Scientist: What kind of surface does the binder cover?

Colleague: An acid-rich patch of strands and loops on a DUF4178 domain-containing protein from Candidatus Uhrbacteria. All structures and effects here are computed, with no binding measured.

Scientist: The target sequence is MMTLKQLLETTQPGQTLLAHNDPFDYQGKAEITLEGGDVIYWLFNEKDSFISVNPETDEMVDFRGVEDEVEREEDDPGTVGYEGDNYELSYEDRGTLTKIEGDIPLEEGHIFVFKDYEKEDGGLVRILENEMTGEEQIYAGSILVEEEVTLVED

The starting minibinder, our first reference, is MEELIRILETERPRTLTEFTRVAKRVISALEEILEEAEETGDKEKYAELLEEVYEEYKERGFRAYRAFAKAIKEVIELLRQ

Round one changes the binder with Pro13→Tyr, Lys24→Glu and Glu74→Ser. Loop residue Pro13 rests on target Tyr91, Lys24 in helix 2 pairs with target Asp38, and Glu74 in helix 4 lies near target Asp58. What happens?

Colleague: Predicted affinity falls, and no reliable pose emerges. Glu24 may repel the target's acids, though any of the three changes could contribute.

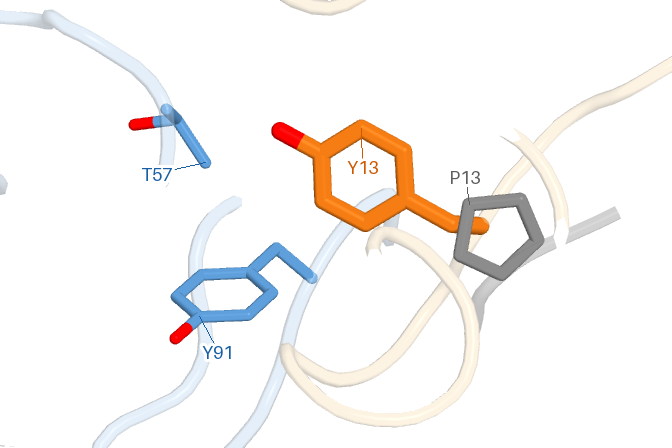
Pro13→Tyr beside target Thr57 and Tyr91, with the old side chain gray, the new one orange and target residues blue. Throughout, dashed lines are the polar contacts of just the one model drawn; only those that persist from model to model count as bonds in the text.

Scientist: What about Phe19→Gln with Arg66→Lys? Phe19 in helix 2 lies against target Thr57 and Tyr91, while Arg66 in helix 4 forms a salt bridge with target Glu118.

Colleague: Computed binding holds level, so the reference stays. Gln19 keeps the Tyr91 contact, but the bridge goes, as do hydrogen bonds from binder Arg63 and Ala64. Those interactions may be dispensable.

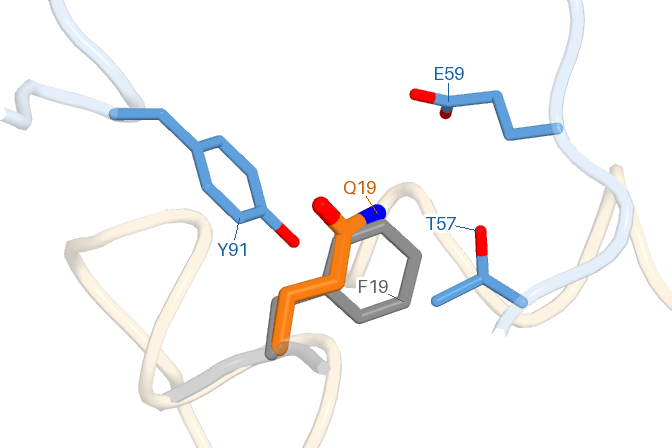
Phe19→Gln with target Thr57, Glu59 and Tyr91.

Scientist: Next are Arg14→Lys and Phe19→Ile. Loop residue Arg14 bonds backbone to backbone with target Glu92, and Phe19 covers Thr57 and Tyr91.

Colleague: The prediction is about the same, and neither is kept. The pose is too uncertain to explain why.

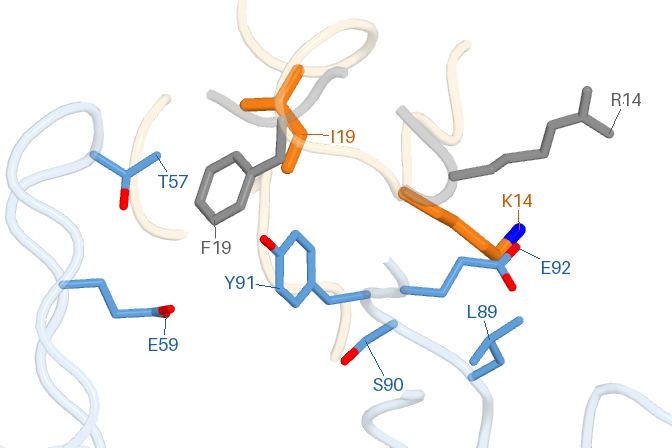
Arg14→Lys and Phe19→Ile near target Thr57, Tyr91 and Glu92.

Scientist: And Thr17→Ser, Thr20→Ser and Gly61→Gln? In helix 2, Thr17 hydrogen-bonds to target Asp93, and Thr20 to target Asn54. Loop residue Gly61 grazes target Glu118 and Glu120.

Colleague: Predicted affinity hardly moves, leaving the reference in place. The binder shifts and both serines lose those bonds, while Gln61 meets target Glu88 and Glu120. New contacts perhaps offset the lost ones.

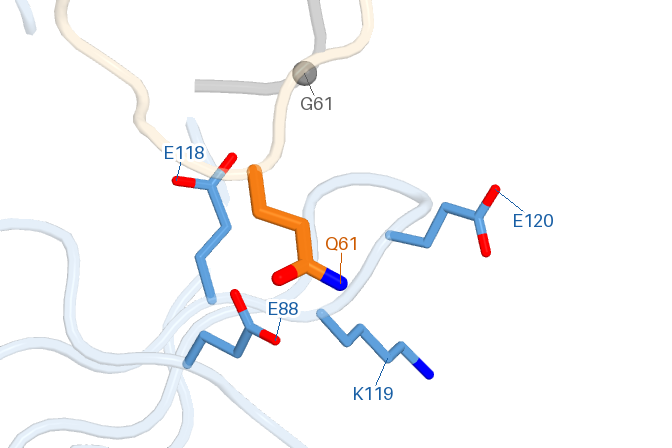
Gly61→Gln among target Glu88, Glu118 and Glu120.

Scientist: Then come Arg14→Tyr, Thr15→Ile and Arg66→Glu. Arg14 holds the backbone of target Glu92, its loop neighbor Thr15 touches Glu92 and Asp93, and Arg66 pairs with Glu118.

Colleague: That is a predicted loss, without a trustworthy pose. Together they remove two positive charges and add a negative one, which probably suits this acidic surface poorly.

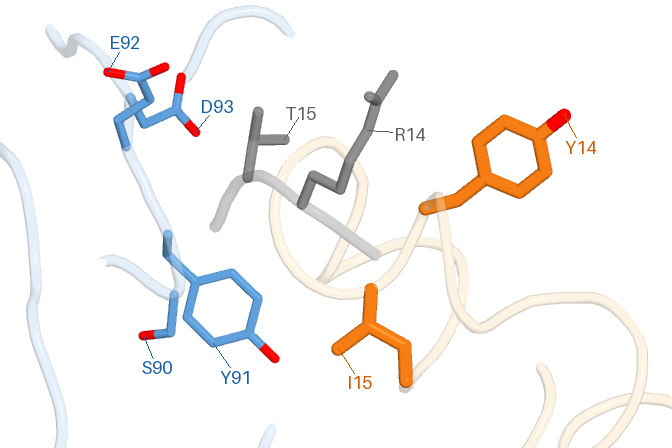
Arg14→Tyr and Thr15→Ile, overlaid on the earlier pose, near target Glu92 and Asp93.

Scientist: How do Lys24→Arg, Lys70→Arg and Glu74→Lys fare? Lys24 bridges to target Asp38. In helix 4, Lys70 bridges to target Asp58, which Glu74 also faces.

Colleague: Computed binding goes up, and all three enter the reference. Arg24 pairs with both Asp38 and Glu56 of the target. Lys74 takes over Asp58, while Arg70 makes only glancing contact. Turning repulsion into attraction plausibly helps, but no change is isolated.

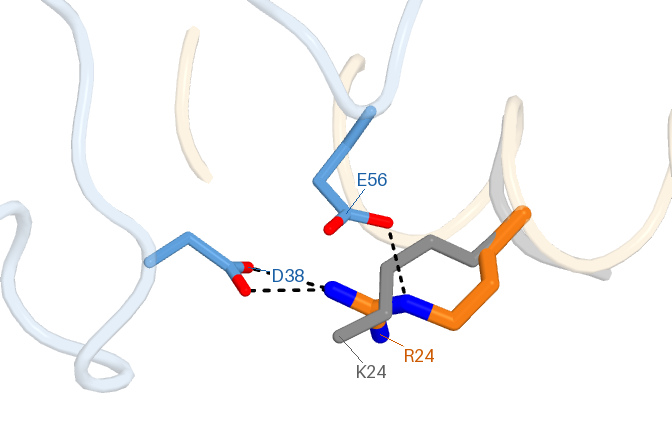
Lys24→Arg beside target Asp38 and Glu56.

Scientist: Consider Leu16→Val with Arg63→His. Leu16 in helix 2 sits on target Phe114 and bonds to Asp93 through its backbone. Arg63 in helix 4 lies on target Tyr91 and Leu124 and pairs with Glu59 and Asp116.

Colleague: The pair is predicted to destabilize the complex, and the binder's placement becomes uncertain. Both replacements are shorter and histidine is mostly uncharged, so packing and salt bridges may suffer.

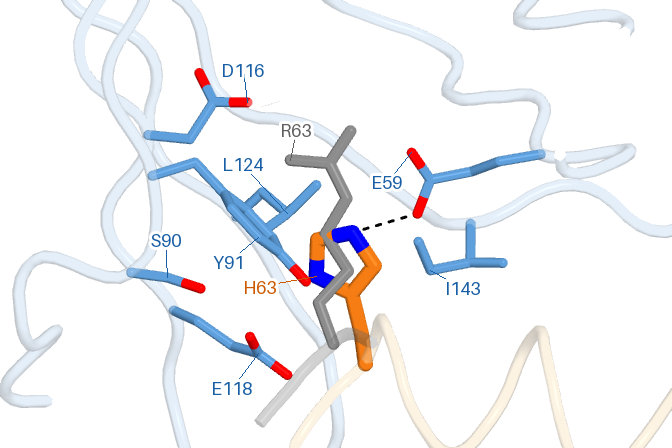
Arg63→His with target Glu59, Tyr91, Asp116 and Leu124.

Scientist: What does Ile27→Arg do? The isoleucine, in helix 2, just brushes target Glu56.

Colleague: Predicted affinity rises, and Arg27 joins the reference. It forms a salt bridge with Glu56 and a hydrogen bond to that residue's backbone. The gain belongs to this single change, probably because a long, positive side chain offers bonds that isoleucine cannot.

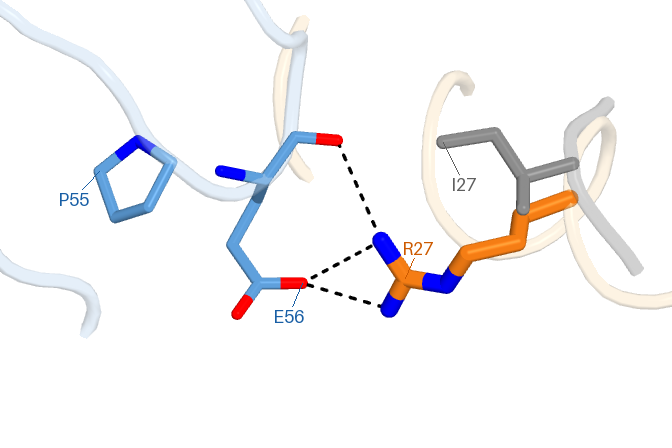
Ile27→Arg next to target Pro55 and Glu56.

Scientist: Now Arg14→Lys and Thr17→Ser return together. The old residues hydrogen-bond to target Glu92 and Asp93, respectively.

Colleague: Computed binding is essentially unchanged, so neither is adopted. Those bonds survive, and Ser17 adds one to the backbone of target Glu35. The tolerance seems reasonable, since lysine keeps the charge and serine the hydroxyl.

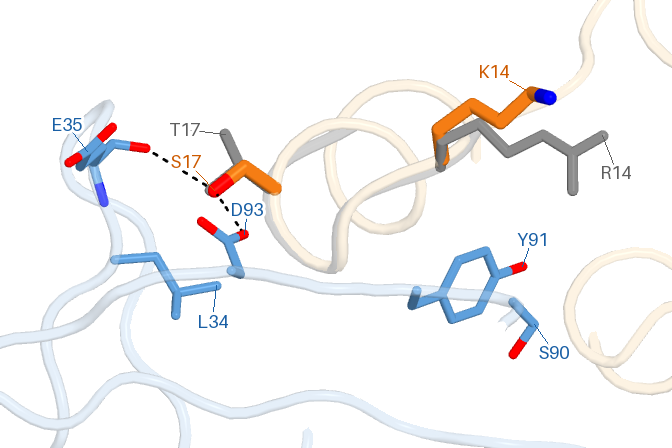
Thr17→Ser and Arg14→Lys near target Glu35, Tyr91 and Asp93.

Scientist: What of Arg14→Trp and Arg24→His? Arg14 has its backbone bond to target Glu92, and Arg24 its bridge to Asp38.

Colleague: They bring a large predicted loss. Both interactions vanish, and the new residues only skim the target. Even a backbone bond may depend on its side chain fitting, although the lost charges could matter as much.

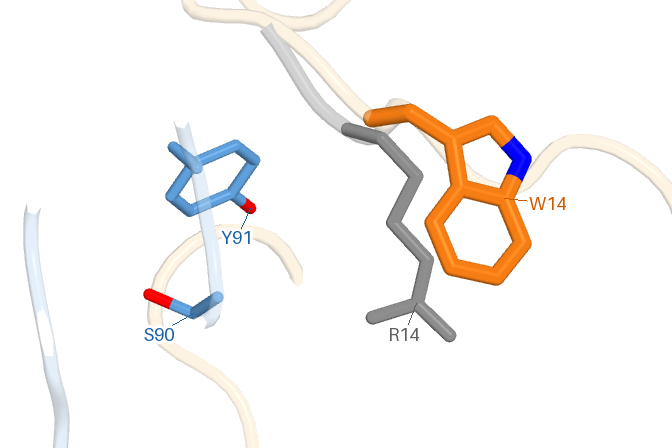
Arg14→Trp beside target Ser90 and Tyr91.

Scientist: Next, Phe62→Lys and Arg70→Glu. Loop residue Phe62 grazes target Glu118, and Arg70 lightly touches target Glu59, Ile143 and Val145.

Colleague: There is no clear predicted difference, and the reference stands. Lys62 still grazes Glu118, and Glu70 finds no lasting partner. Perhaps Arg70 contributes little here, or the changes offset each other.

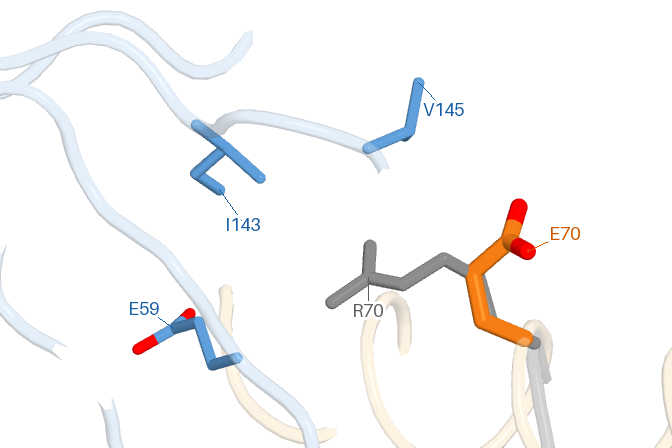
Arg70→Glu near target Glu59, Ile143 and Val145.

Scientist: And Phe62→Lys with Arg66→Leu? Phe62 has that faint Glu118 contact, and Arg66 now hydrogen-bonds to the backbone of target Glu120.

Colleague: This pair is predicted to stabilize the complex and becomes part of the reference. Lys62 skims Glu118, and Leu66 skims target Ile143. Elsewhere, binder Pro13 settles on Tyr91 and Arg70 bonds to the Asp58 backbone, while other contacts lapse. The new side chains' own contacts don't explain the gain.

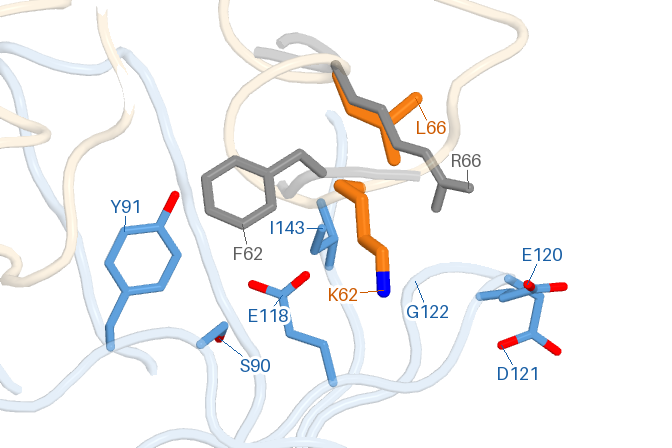
Arg66→Leu and Phe62→Lys near target Glu118, Glu120 and Ile143.

Scientist: What follows from Arg24→Phe, Arg27→Lys and Arg63→Gln? Arg24 bridges to target Asp38 and Glu56, Arg27 to Glu56, and Arg63 to Glu59 and Asp116.

Colleague: Predicted affinity falls sharply, with no dependable pose. Phenylalanine and glutamine cannot form salt bridges, so two acidic patches probably lose their partners at once.

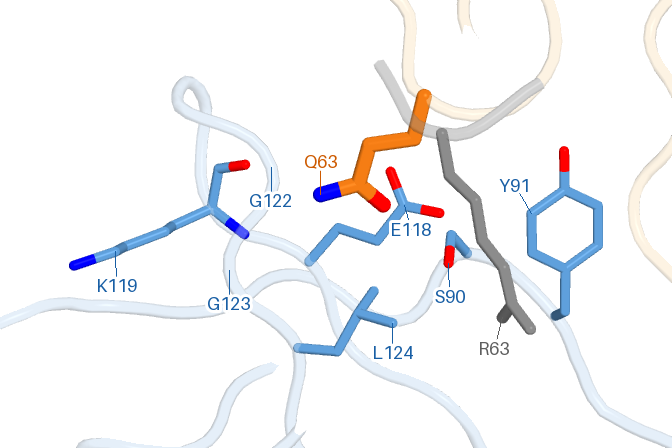
Arg63→Gln, overlaid on the earlier pose, near target Tyr91, Glu118 and Leu124.

Scientist: How about Ala67→Gly and Lys74→Pro, both in helix 4? Ala67 brushes target Thr57, and Lys74 pairs with target Asp58 and Glu146.

Colleague: Computed binding goes down. Neither new residue keeps a consistent contact. Besides costing salt bridges, the changes may weaken the helix, since glycine is flexible and proline lacks a backbone hydrogen-bond donor.

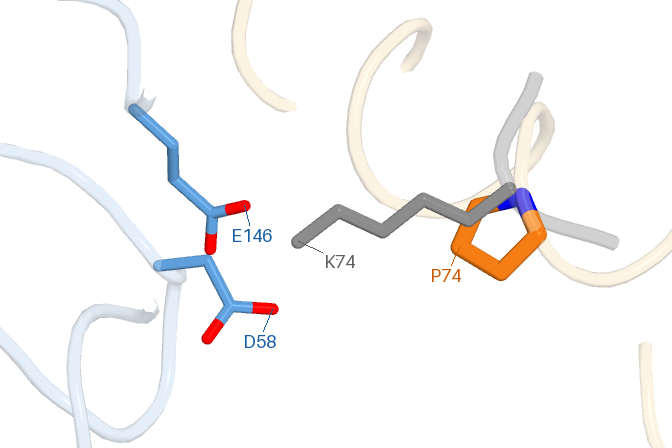
Lys74→Pro with target Asp58 and Glu146.

Scientist: Then Phe19→Leu and Thr20→Ser? Phe19 lies on target Thr57 and Tyr91. Thr20 touches target Asp38 and Glu56 and hydrogen-bonds to Asn54.

Colleague: A predicted gain, and both are carried forward. Leu19 keeps both contacts, Ser20 retains Asn54 and Glu56, and binder Arg70 gains a bond to the Thr57 backbone and packing against Glu59. Smaller side chains may let the binder seat better, though neither earns the credit alone.

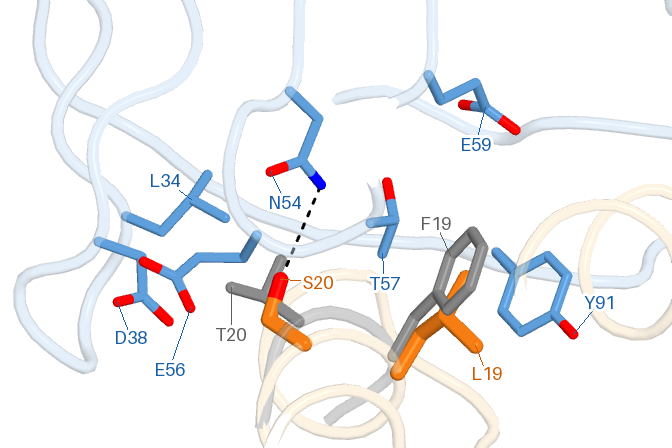
Thr20→Ser and Phe19→Leu with target Asn54, Glu56, Thr57 and Tyr91.

Scientist: What about Lys62→His and Arg70→Lys? Lys62 now rests on target Glu120, and Arg70 bonds to the backbones of Thr57 and Asp58.

Colleague: Predicted affinity drops. His62 leaves Glu120, Lys70 gains a bridge to Asp58 but loses Thr57, and binder Ser20 lets go of Asn54. One new salt bridge apparently cannot make up for those losses.

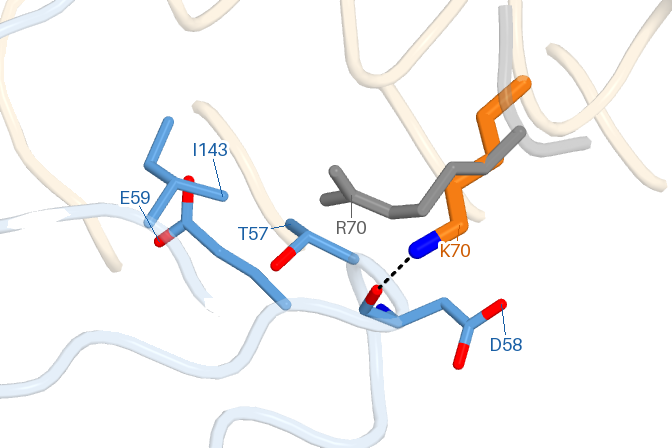
Arg70→Lys beside target Thr57, Asp58 and Glu59.

Scientist: Which design is best overall?

Colleague: The reference reached with Leu19 and Ser20, which also carries Arg24, Arg27, Lys62, Leu66, Arg70 and Lys74. It has a confidently modelled interface and a large predicted gain over the start.

Its sequence is MEELIRILETERPRTLTELSRVARRVRSALEEILEEAEETGDKEKYAELLEEVYEEYKERGKRAYLAFARAIKKVIELLRQ

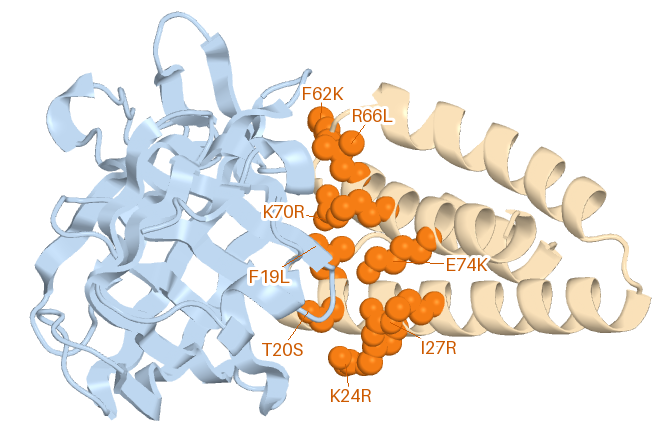
The final complex, with the target pale blue, the binder pale orange and side chains that differ from the start as orange spheres.

Scientist: So what does this target want from a binder?

Colleague: The predictions favor a nonpolar center bordered by positive side chains. Binder Pro13, Leu16 and Leu19 cover target Tyr91, with Leu16 also reaching Ile40 and Phe114. The backbone at position 14 bonds to target Glu92, and small hydroxyl side chains at 17 and 20 suit Asp93 and Asn54.

Around that center, they favor arginine at 24 and 27 for target Asp38 and Glu56, at 63 for Glu59 and Asp116, and at 70 for the Thr57 and Asp58 backbones. Lys74 complements Asp58, whereas position 66 needs no charge.

Only Arg27 is tested alone, so the cautions come from combinations. The predictions argue against aromatics at 14, shortening Leu16, removing the positive charge at 24 or 63, and putting glycine and proline into helix 4.